# Refining a nanobody against an ESAT-6-like protein

The starting design is a nanobody that lies across the helices of its target, an ESAT-6-like protein from Paenibacillus, using all three CDR loops and part of its framework.

Target: MSGRIEVSPEELRRAAADIRSGSDYGGELVARMSQIIETLNAEWEGVSQQRFRTEAEETKAQLVNFIQMMNSMEQELMSIAARFAEADGQ

Starting design: EVQLVESGGGVVQPGGSLRLSCAASGSVSSRRVMAWYRQAPGKQRELVALINSEGRIYSADSVKGRFTISRVNAKDTVYLQMNSLRPEDTALYYCYMFQLLGPDSAEYWGQGTLVTVSS

Co-folded model of the target and the binder:
Amino acid sequence: MSGRIEVSPEELRRAAADIRSGSDYGGELVARMSQIIETLNAEWEGVSQQRFRTEAEETKAQLVNFIQMMNSMEQELMSIAARFAEADGQ
Amino acid sequence: EVQLVESGGGVVQPGGSLRLSCAASGSVSSRRVMAWYRQAPGKQRELVALINSEGRIYSADSVKGRFTISRVNAKDTVYLQMNSLRPEDTALYYCYMFQLLGPDSAEYWGQGTLVTVSS
Repeated sequence: MSGRIEVSPEELRRAAADIRSGSDYGGELVARMSQIIETLNAEWEGVSQQRFRTEAEETKAQLVNFIQMMNSMEQELMSIAARFAEADGQ
Repeated sequence: EVQLVESGGGVVQPGGSLRLSCAASGSVSSRRVMAWYRQAPGKQRELVALINSEGRIYSADSVKGRFTISRVNAKDTVYLQMNSLRPEDTALYYCYMFQLLGPDSAEYWGQGTLVTVSS
């Protein structure tokens, strides 16, 4: 028992909040990538522009998927915190 | 689906003020990034201001101290208060939203509202 480090429900909720903040930052990056893609659509033509635009859109889609993974991690941490809070209330 | 409708654009003299509104309707979630972009004739579309779910704000250097983005979550509405307007602020202003949660996790753009700053 001595030397054991316990993680409190409040510590788990704080970690979830940090992940949520990171996910929200990811959303800002999506917005900035959309600016880049709109610039390419409006100002450039040609095969090289078309290929780069496709790659940029694919990268943005991967960022969106990563954001969804972070949201799932945040929700899982909140669920674990809730279970720890119930156990402590015995 | 989400639809964005901008309003509040118009013609104003240099030094004047305008307040833009963007109302979101449809399957709007509480977790979203909302932003204003603008595009002047012959220029690329640029990010003007952004607000995230935590209330964190970004503003472009060209508008800092003059433009303020704000959001009222209960109304699904974002505002851009524009003060001390200059002729170079003349542009078509677009509302943007990225929805972080749910099966409708996607980007949405409004059609734009025109702001003209001239004497």

Numbering is sequential along each chain, not by an antibody scheme. CDR1 and CDR2 meet the target's acidic Asp24 and Glu28, CDR3 covers its nonpolar Val30, Val64 and Ile67, and the framework rests near its Gln35.

All structures and changes in binding here come from calculation, not experiment. Each mutant carries replacements in the baseline, the best nanobody so far.

## 1. Position 98

What happens on changing phenylalanine 98 to isoleucine in CDR3?

Prediction: The mutant underperforms in silico. The ring lies against target Gly27, Val30, Val64 and Ile67. Isoleucine may cover this patch less fully, but the mutant cannot be placed reliably.

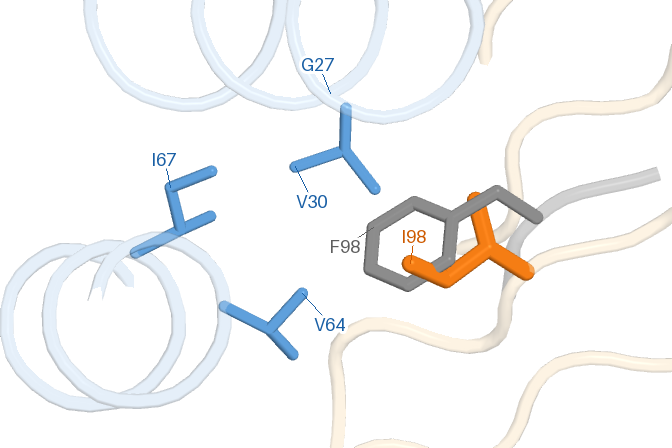
Phenylalanine 98 (gray) to isoleucine (orange), with target Gly27, Val30, Val64 and Ile67 (blue). Each close-up shows one of several predicted models, with close polar atoms joined by dashes; a bond that most other predictions lack is treated as absent in the text.

## 2. Positions 31 and 56

What about arginine 31 to tyrosine in CDR1, with arginine 56 to tyrosine in CDR2?

Prediction: The calculation strongly disfavors the pair. Binder Arg31 forms salt bridges with target Asp24 and Glu74, and binder Arg56 with target Glu28. No dependable binding geometry emerges, plausibly because neutral tyrosines cannot preserve these charge pairs.

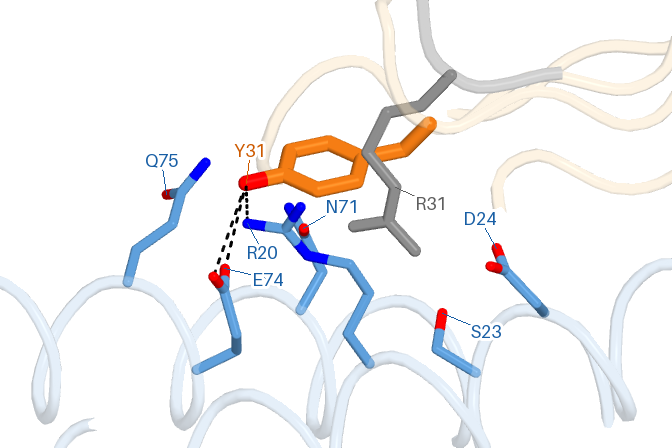
Arginine 31 to tyrosine, near target Arg20, Asp24 and Glu74.

## 3. Positions 100 and 101

How does CDR3 respond to leucine 100 to tyrosine and leucine 101 to tyrosine?

Prediction: The pair is expected to enhance affinity and enters the baseline. Binder Tyr100 keeps leucine's contacts, adding packing against target Gly27 and hydrogen bonds to Asp24 and, through its backbone, Gln68. Position 101, formerly just grazing target Asn71, now rests against it and hydrogen-bonds to Gln75. Rings with hydroxyls seem to suit this partly polar surface, though neither replacement is tested alone.

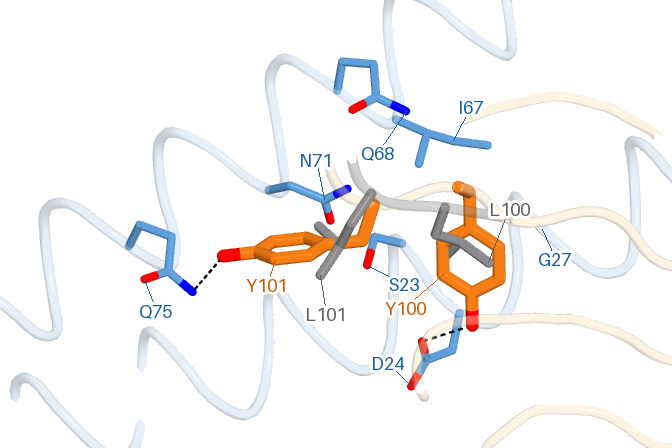
Leucines 100 and 101 to tyrosine, near target Asp24, Asn71 and Gln75.

## 4. Positions 56 and 105

What follows from arginine 56 to tryptophan, with serine 105 to histidine in CDR3?

Prediction: Weaker binding is predicted. Histidine improves on serine's faint contact, engaging target Val64 and Gln68, but tryptophan merely leans on target Glu28. The lost salt bridge may outweigh the gains.

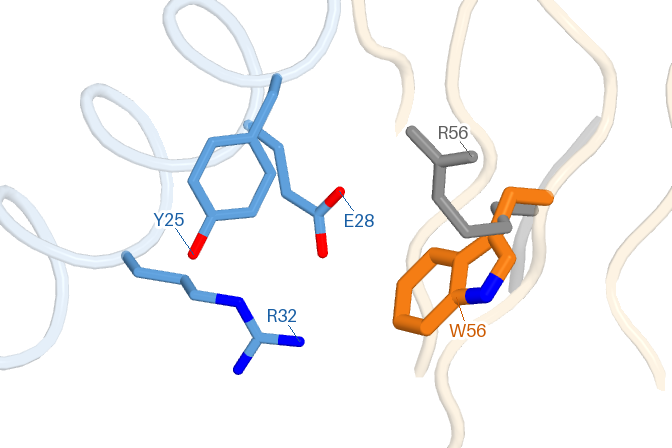
Arginine 56 to tryptophan, near target Tyr25, Glu28 and Arg32.

## 5. Position 96

How does tyrosine 96 to leucine fare at the base of CDR3?

Prediction: It is disfavored by the calculation. Tyrosine sits against target Ala31, whereas leucine, perhaps too short, finds no lasting contact.

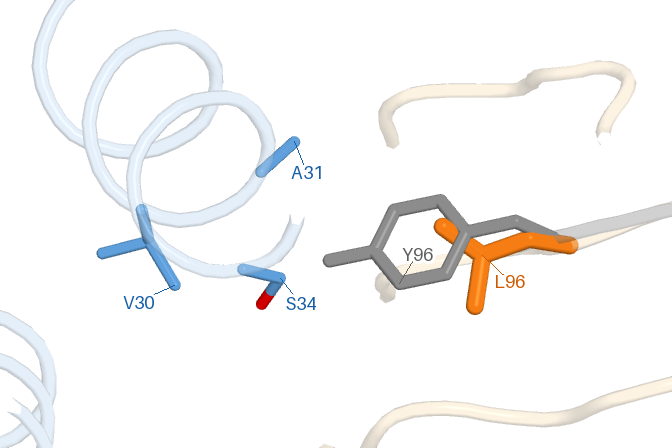
Tyrosine 96 to leucine, near target Val30, Ala31 and Ser34.

## 6. Positions 100 and 107

What comes of tyrosine 100 to histidine and glutamate 107 to isoleucine, both in CDR3?

Prediction: Together they are expected to reduce affinity. Histidine lacks tyrosine's hydrogen bonds to target Asp24 and Gln68. Isoleucine touches target Lys60 but forfeits the salt bridge to it and the hydrogen bond to Ser34. Either set of polar losses could be responsible.

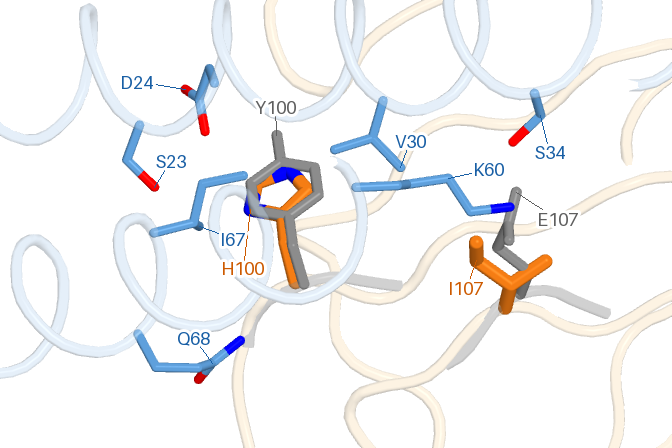
Tyrosine 100 to histidine and glutamate 107 to isoleucine, near target Asp24, Ser34 and Lys60.

## 7. Position 58

What does tyrosine 58 to leucine do in CDR2?

Prediction: Computed binding is about the same, so the baseline stays. Tyrosine rests on target Arg32, while leucine only brushes it and Glu28, suggesting that this packing contributes little.

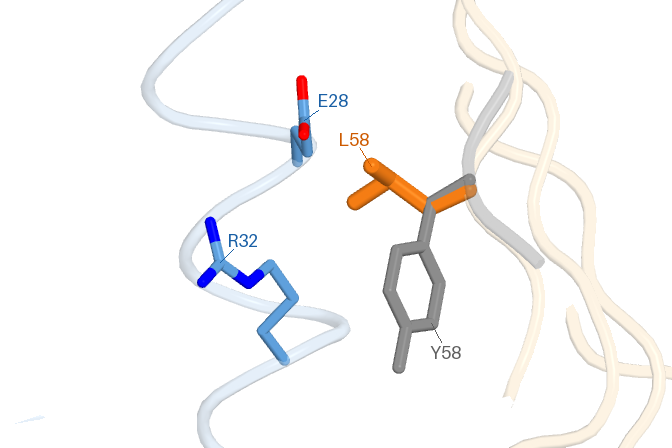
Tyrosine 58 to leucine, near target Glu28 and Arg32.

## 8. Positions 58 and 96

How do tyrosine 58 to arginine and tyrosine 96 to isoleucine combine?

Prediction: This mutant underperforms in silico. Arginine brings positive charge beside target Arg32, and isoleucine loses target Ala31, as does binder Tyr37. Both repulsion and lost contact may contribute.

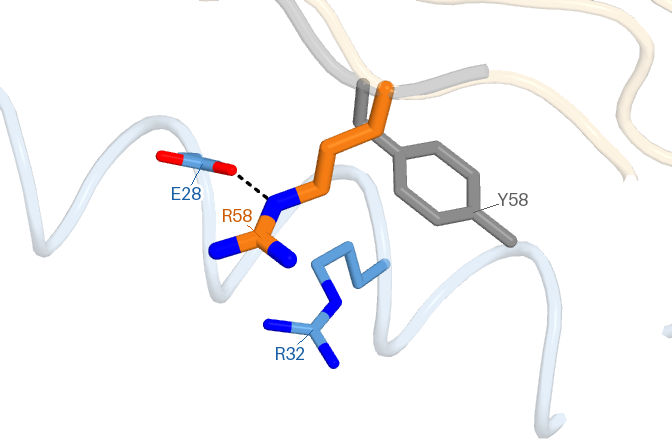
Tyrosine 58 to arginine, near target Glu28 and Arg32.

## 9. Positions 31 and 100

What about arginine 31 to glycine with tyrosine 100 to arginine?

Prediction: The mutant is predicted to bind far more weakly. It gives up the side chains that bond to target Asp24 and Glu74 from these positions. Its placement is too uncertain to describe new contacts.

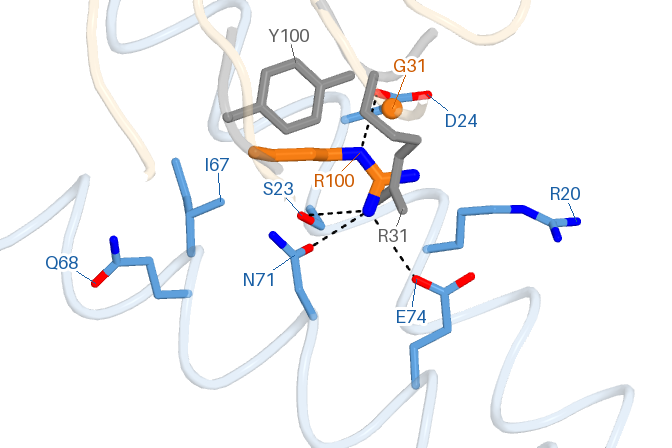
Arginine 31 to glycine and tyrosine 100 to arginine, near target Asp24, Ile67 and Glu74.

## 10. Position 31

What is the effect of arginine 31 to serine?

Prediction: Reduced affinity is expected. Serine removes a like charge beside target Arg20 and hydrogen-bonds to it, but this apparently cannot repay the lost salt bridges to target Asp24 and Glu74.

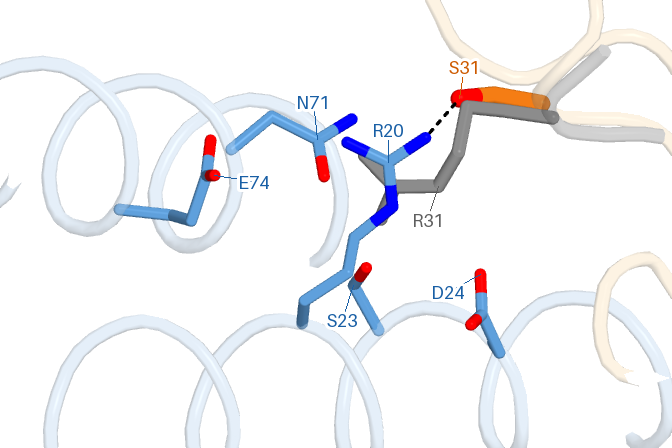
Arginine 31 to serine, near target Arg20, Asp24 and Glu74.

## 11. Position 96

How does tyrosine 96 to tryptophan fare?

Prediction: The calculation disfavors it. The larger ring reaches target Val30 as well as Ala31, yet binder Arg31 loses its bonds to target Ser23 and Asp24. The extra bulk may shift how the nanobody sits.

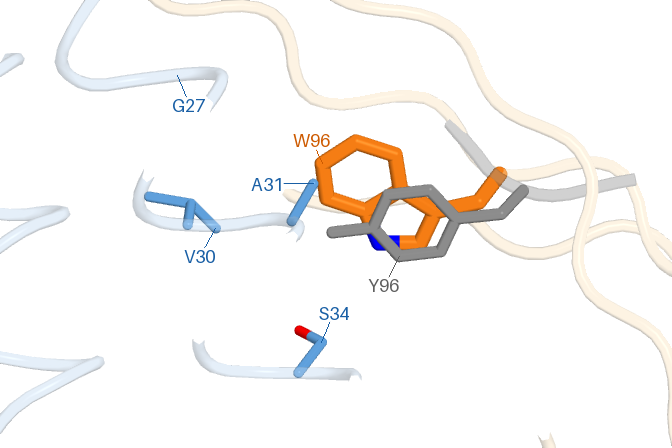
Tyrosine 96 to tryptophan, near target Val30 and Ala31.

## 12. Positions 31 and 101

What follows from arginine 31 to threonine and tyrosine 101 to glycine?

Prediction: Binding is predicted to weaken. Threonine touches target Arg20 but forms no salt bridges. Glycine bonds to target Gln75 through its backbone, without the ring's packing. Both losses may matter.

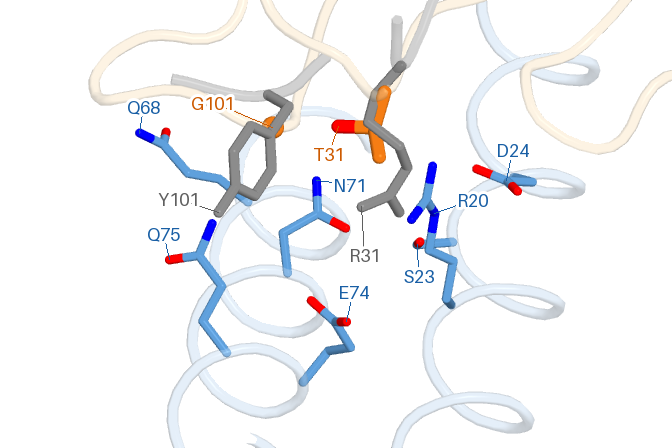
Arginine 31 to threonine and tyrosine 101 to glycine, near target Arg20, Glu74 and Gln75.

## 13. Position 100

What does tyrosine 100 to arginine do alone?

Prediction: It underperforms by a wide margin in silico, even with binder Arg31 intact. No trustworthy placement is found. Although target Asp24 is nearby, positive charge seems a poor substitute for a ring fitted against target Gly27 and Ile67.

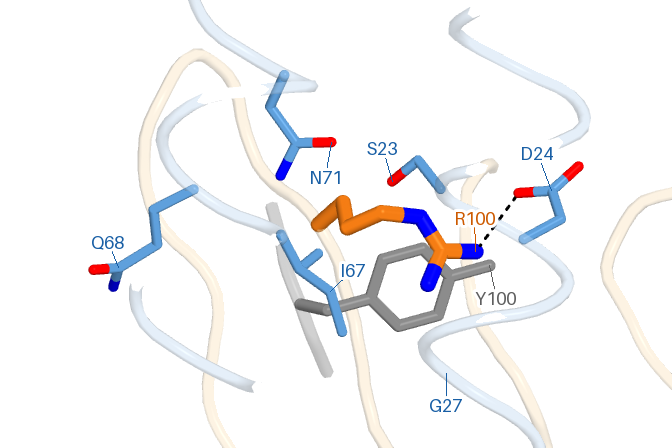
Tyrosine 100 to arginine, near target Asp24, Gly27 and Ile67.

## 14. Position 30

How does CDR1 respond to serine 30 to phenylalanine?

Prediction: Expected affinity is essentially unchanged, and serine stays. It only skims target Arg20, and phenylalanine makes no consistent contact, so the position appears peripheral.

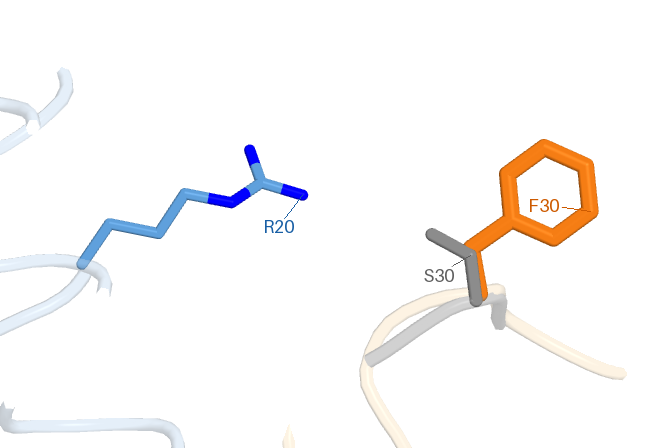
Serine 30 to phenylalanine, near target Arg20.

## 15. Position 54

What comes of glutamate 54 to arginine in CDR2?

Prediction: The mutant is favored by the calculation and becomes the baseline. Arginine keeps the hydrogen bond to target Ser21 and turns a like-charge encounter with Asp24 into a salt bridge. That probably explains the gain, even though binder Arg31 lets go of target Ser23, Asp24 and Asn71.

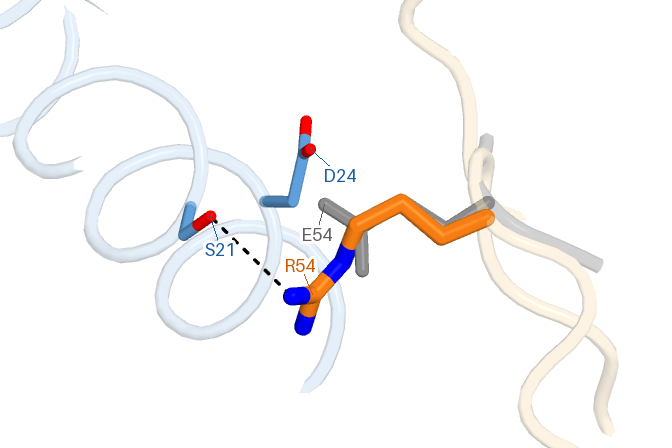
Glutamate 54 to arginine, near target Ser21 and Asp24.

## 16. Positions 52 and 53

How do asparagine 52 to serine and serine 53 to arginine combine in CDR2?

Prediction: Tighter binding is predicted, and both are carried forward. Serine hydrogen-bonds to target Glu28, which asparagine scarcely reaches, while arginine exchanges a hydrogen bond to target Asp24 for a salt bridge. Either or both may improve the match to this acidic patch.

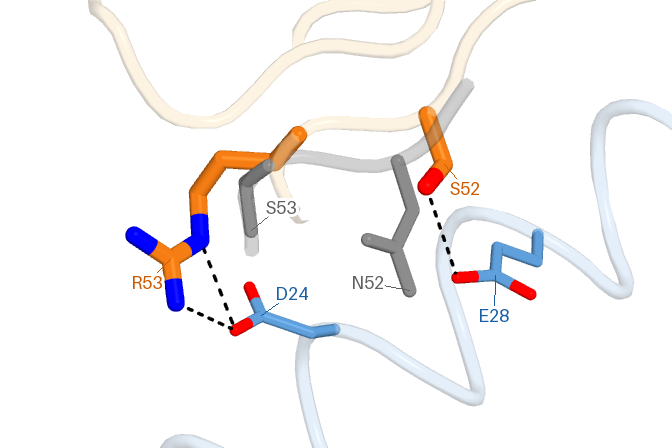
Asparagine 52 to serine and serine 53 to arginine, near target Asp24 and Glu28.

## 17. Positions 98 and 105

What about phenylalanine 98 to isoleucine with serine 105 to alanine?

Prediction: The mutant roughly ties in silico, so the baseline stands. Isoleucine keeps target Val30 and trades the ring's other contacts for Ala31. Alanine settles against target Gln68, which also gains a hydrogen bond from binder Gly102's backbone. Alanine or the intervening replacements may explain the contrast with mutant 1.

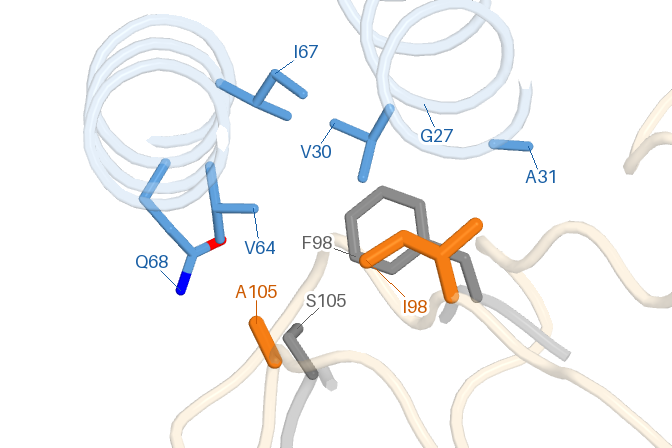
Phenylalanine 98 to isoleucine and serine 105 to alanine, near target Val30, Ala31 and Gln68.

## What this target wants

Mutant 16 is the best design, predicted to bind far more tightly than the start, with moderate confidence in its modelled interface. Its new residues are Ser52, Arg53, Arg54, Tyr100 and Tyr101.

Final design: EVQLVESGGGVVQPGGSLRLSCAASGSVSSRRVMAWYRQAPGKQRELVALISRRGRIYSADSVKGRFTISRVNAKDTVYLQMNSLRPEDTALYYCYMFQYYGPDSAEYWGQGTLVTVSS

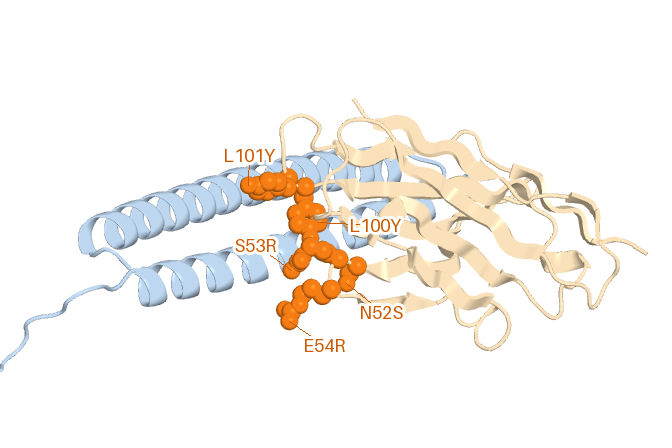
The final complex, with the target pale blue, the binder pale orange and side chains that differ from the start as orange spheres.

The predictions favor complementary charge: binder Arg31, Arg53, Arg56 and Glu107 pair with target Glu74, Asp24, Glu28 and Lys60, respectively, and binder Ser52 adds a hydrogen bond. Arginine is also preferred to glutamate at binder position 54, although it is not among the final model's main contacts.

In CDR3, they favor aromatic side chains: Tyr100 and Tyr101 for packing plus hydrogen bonds, and Tyr96 over both smaller and larger alternatives. Phe98 covers the target's nonpolar patch, though isoleucine is tolerated in one combination.

They disfavor small neutral residues at binder position 31, combinations that sacrifice salt bridges without replacing them, and especially arginine at position 100.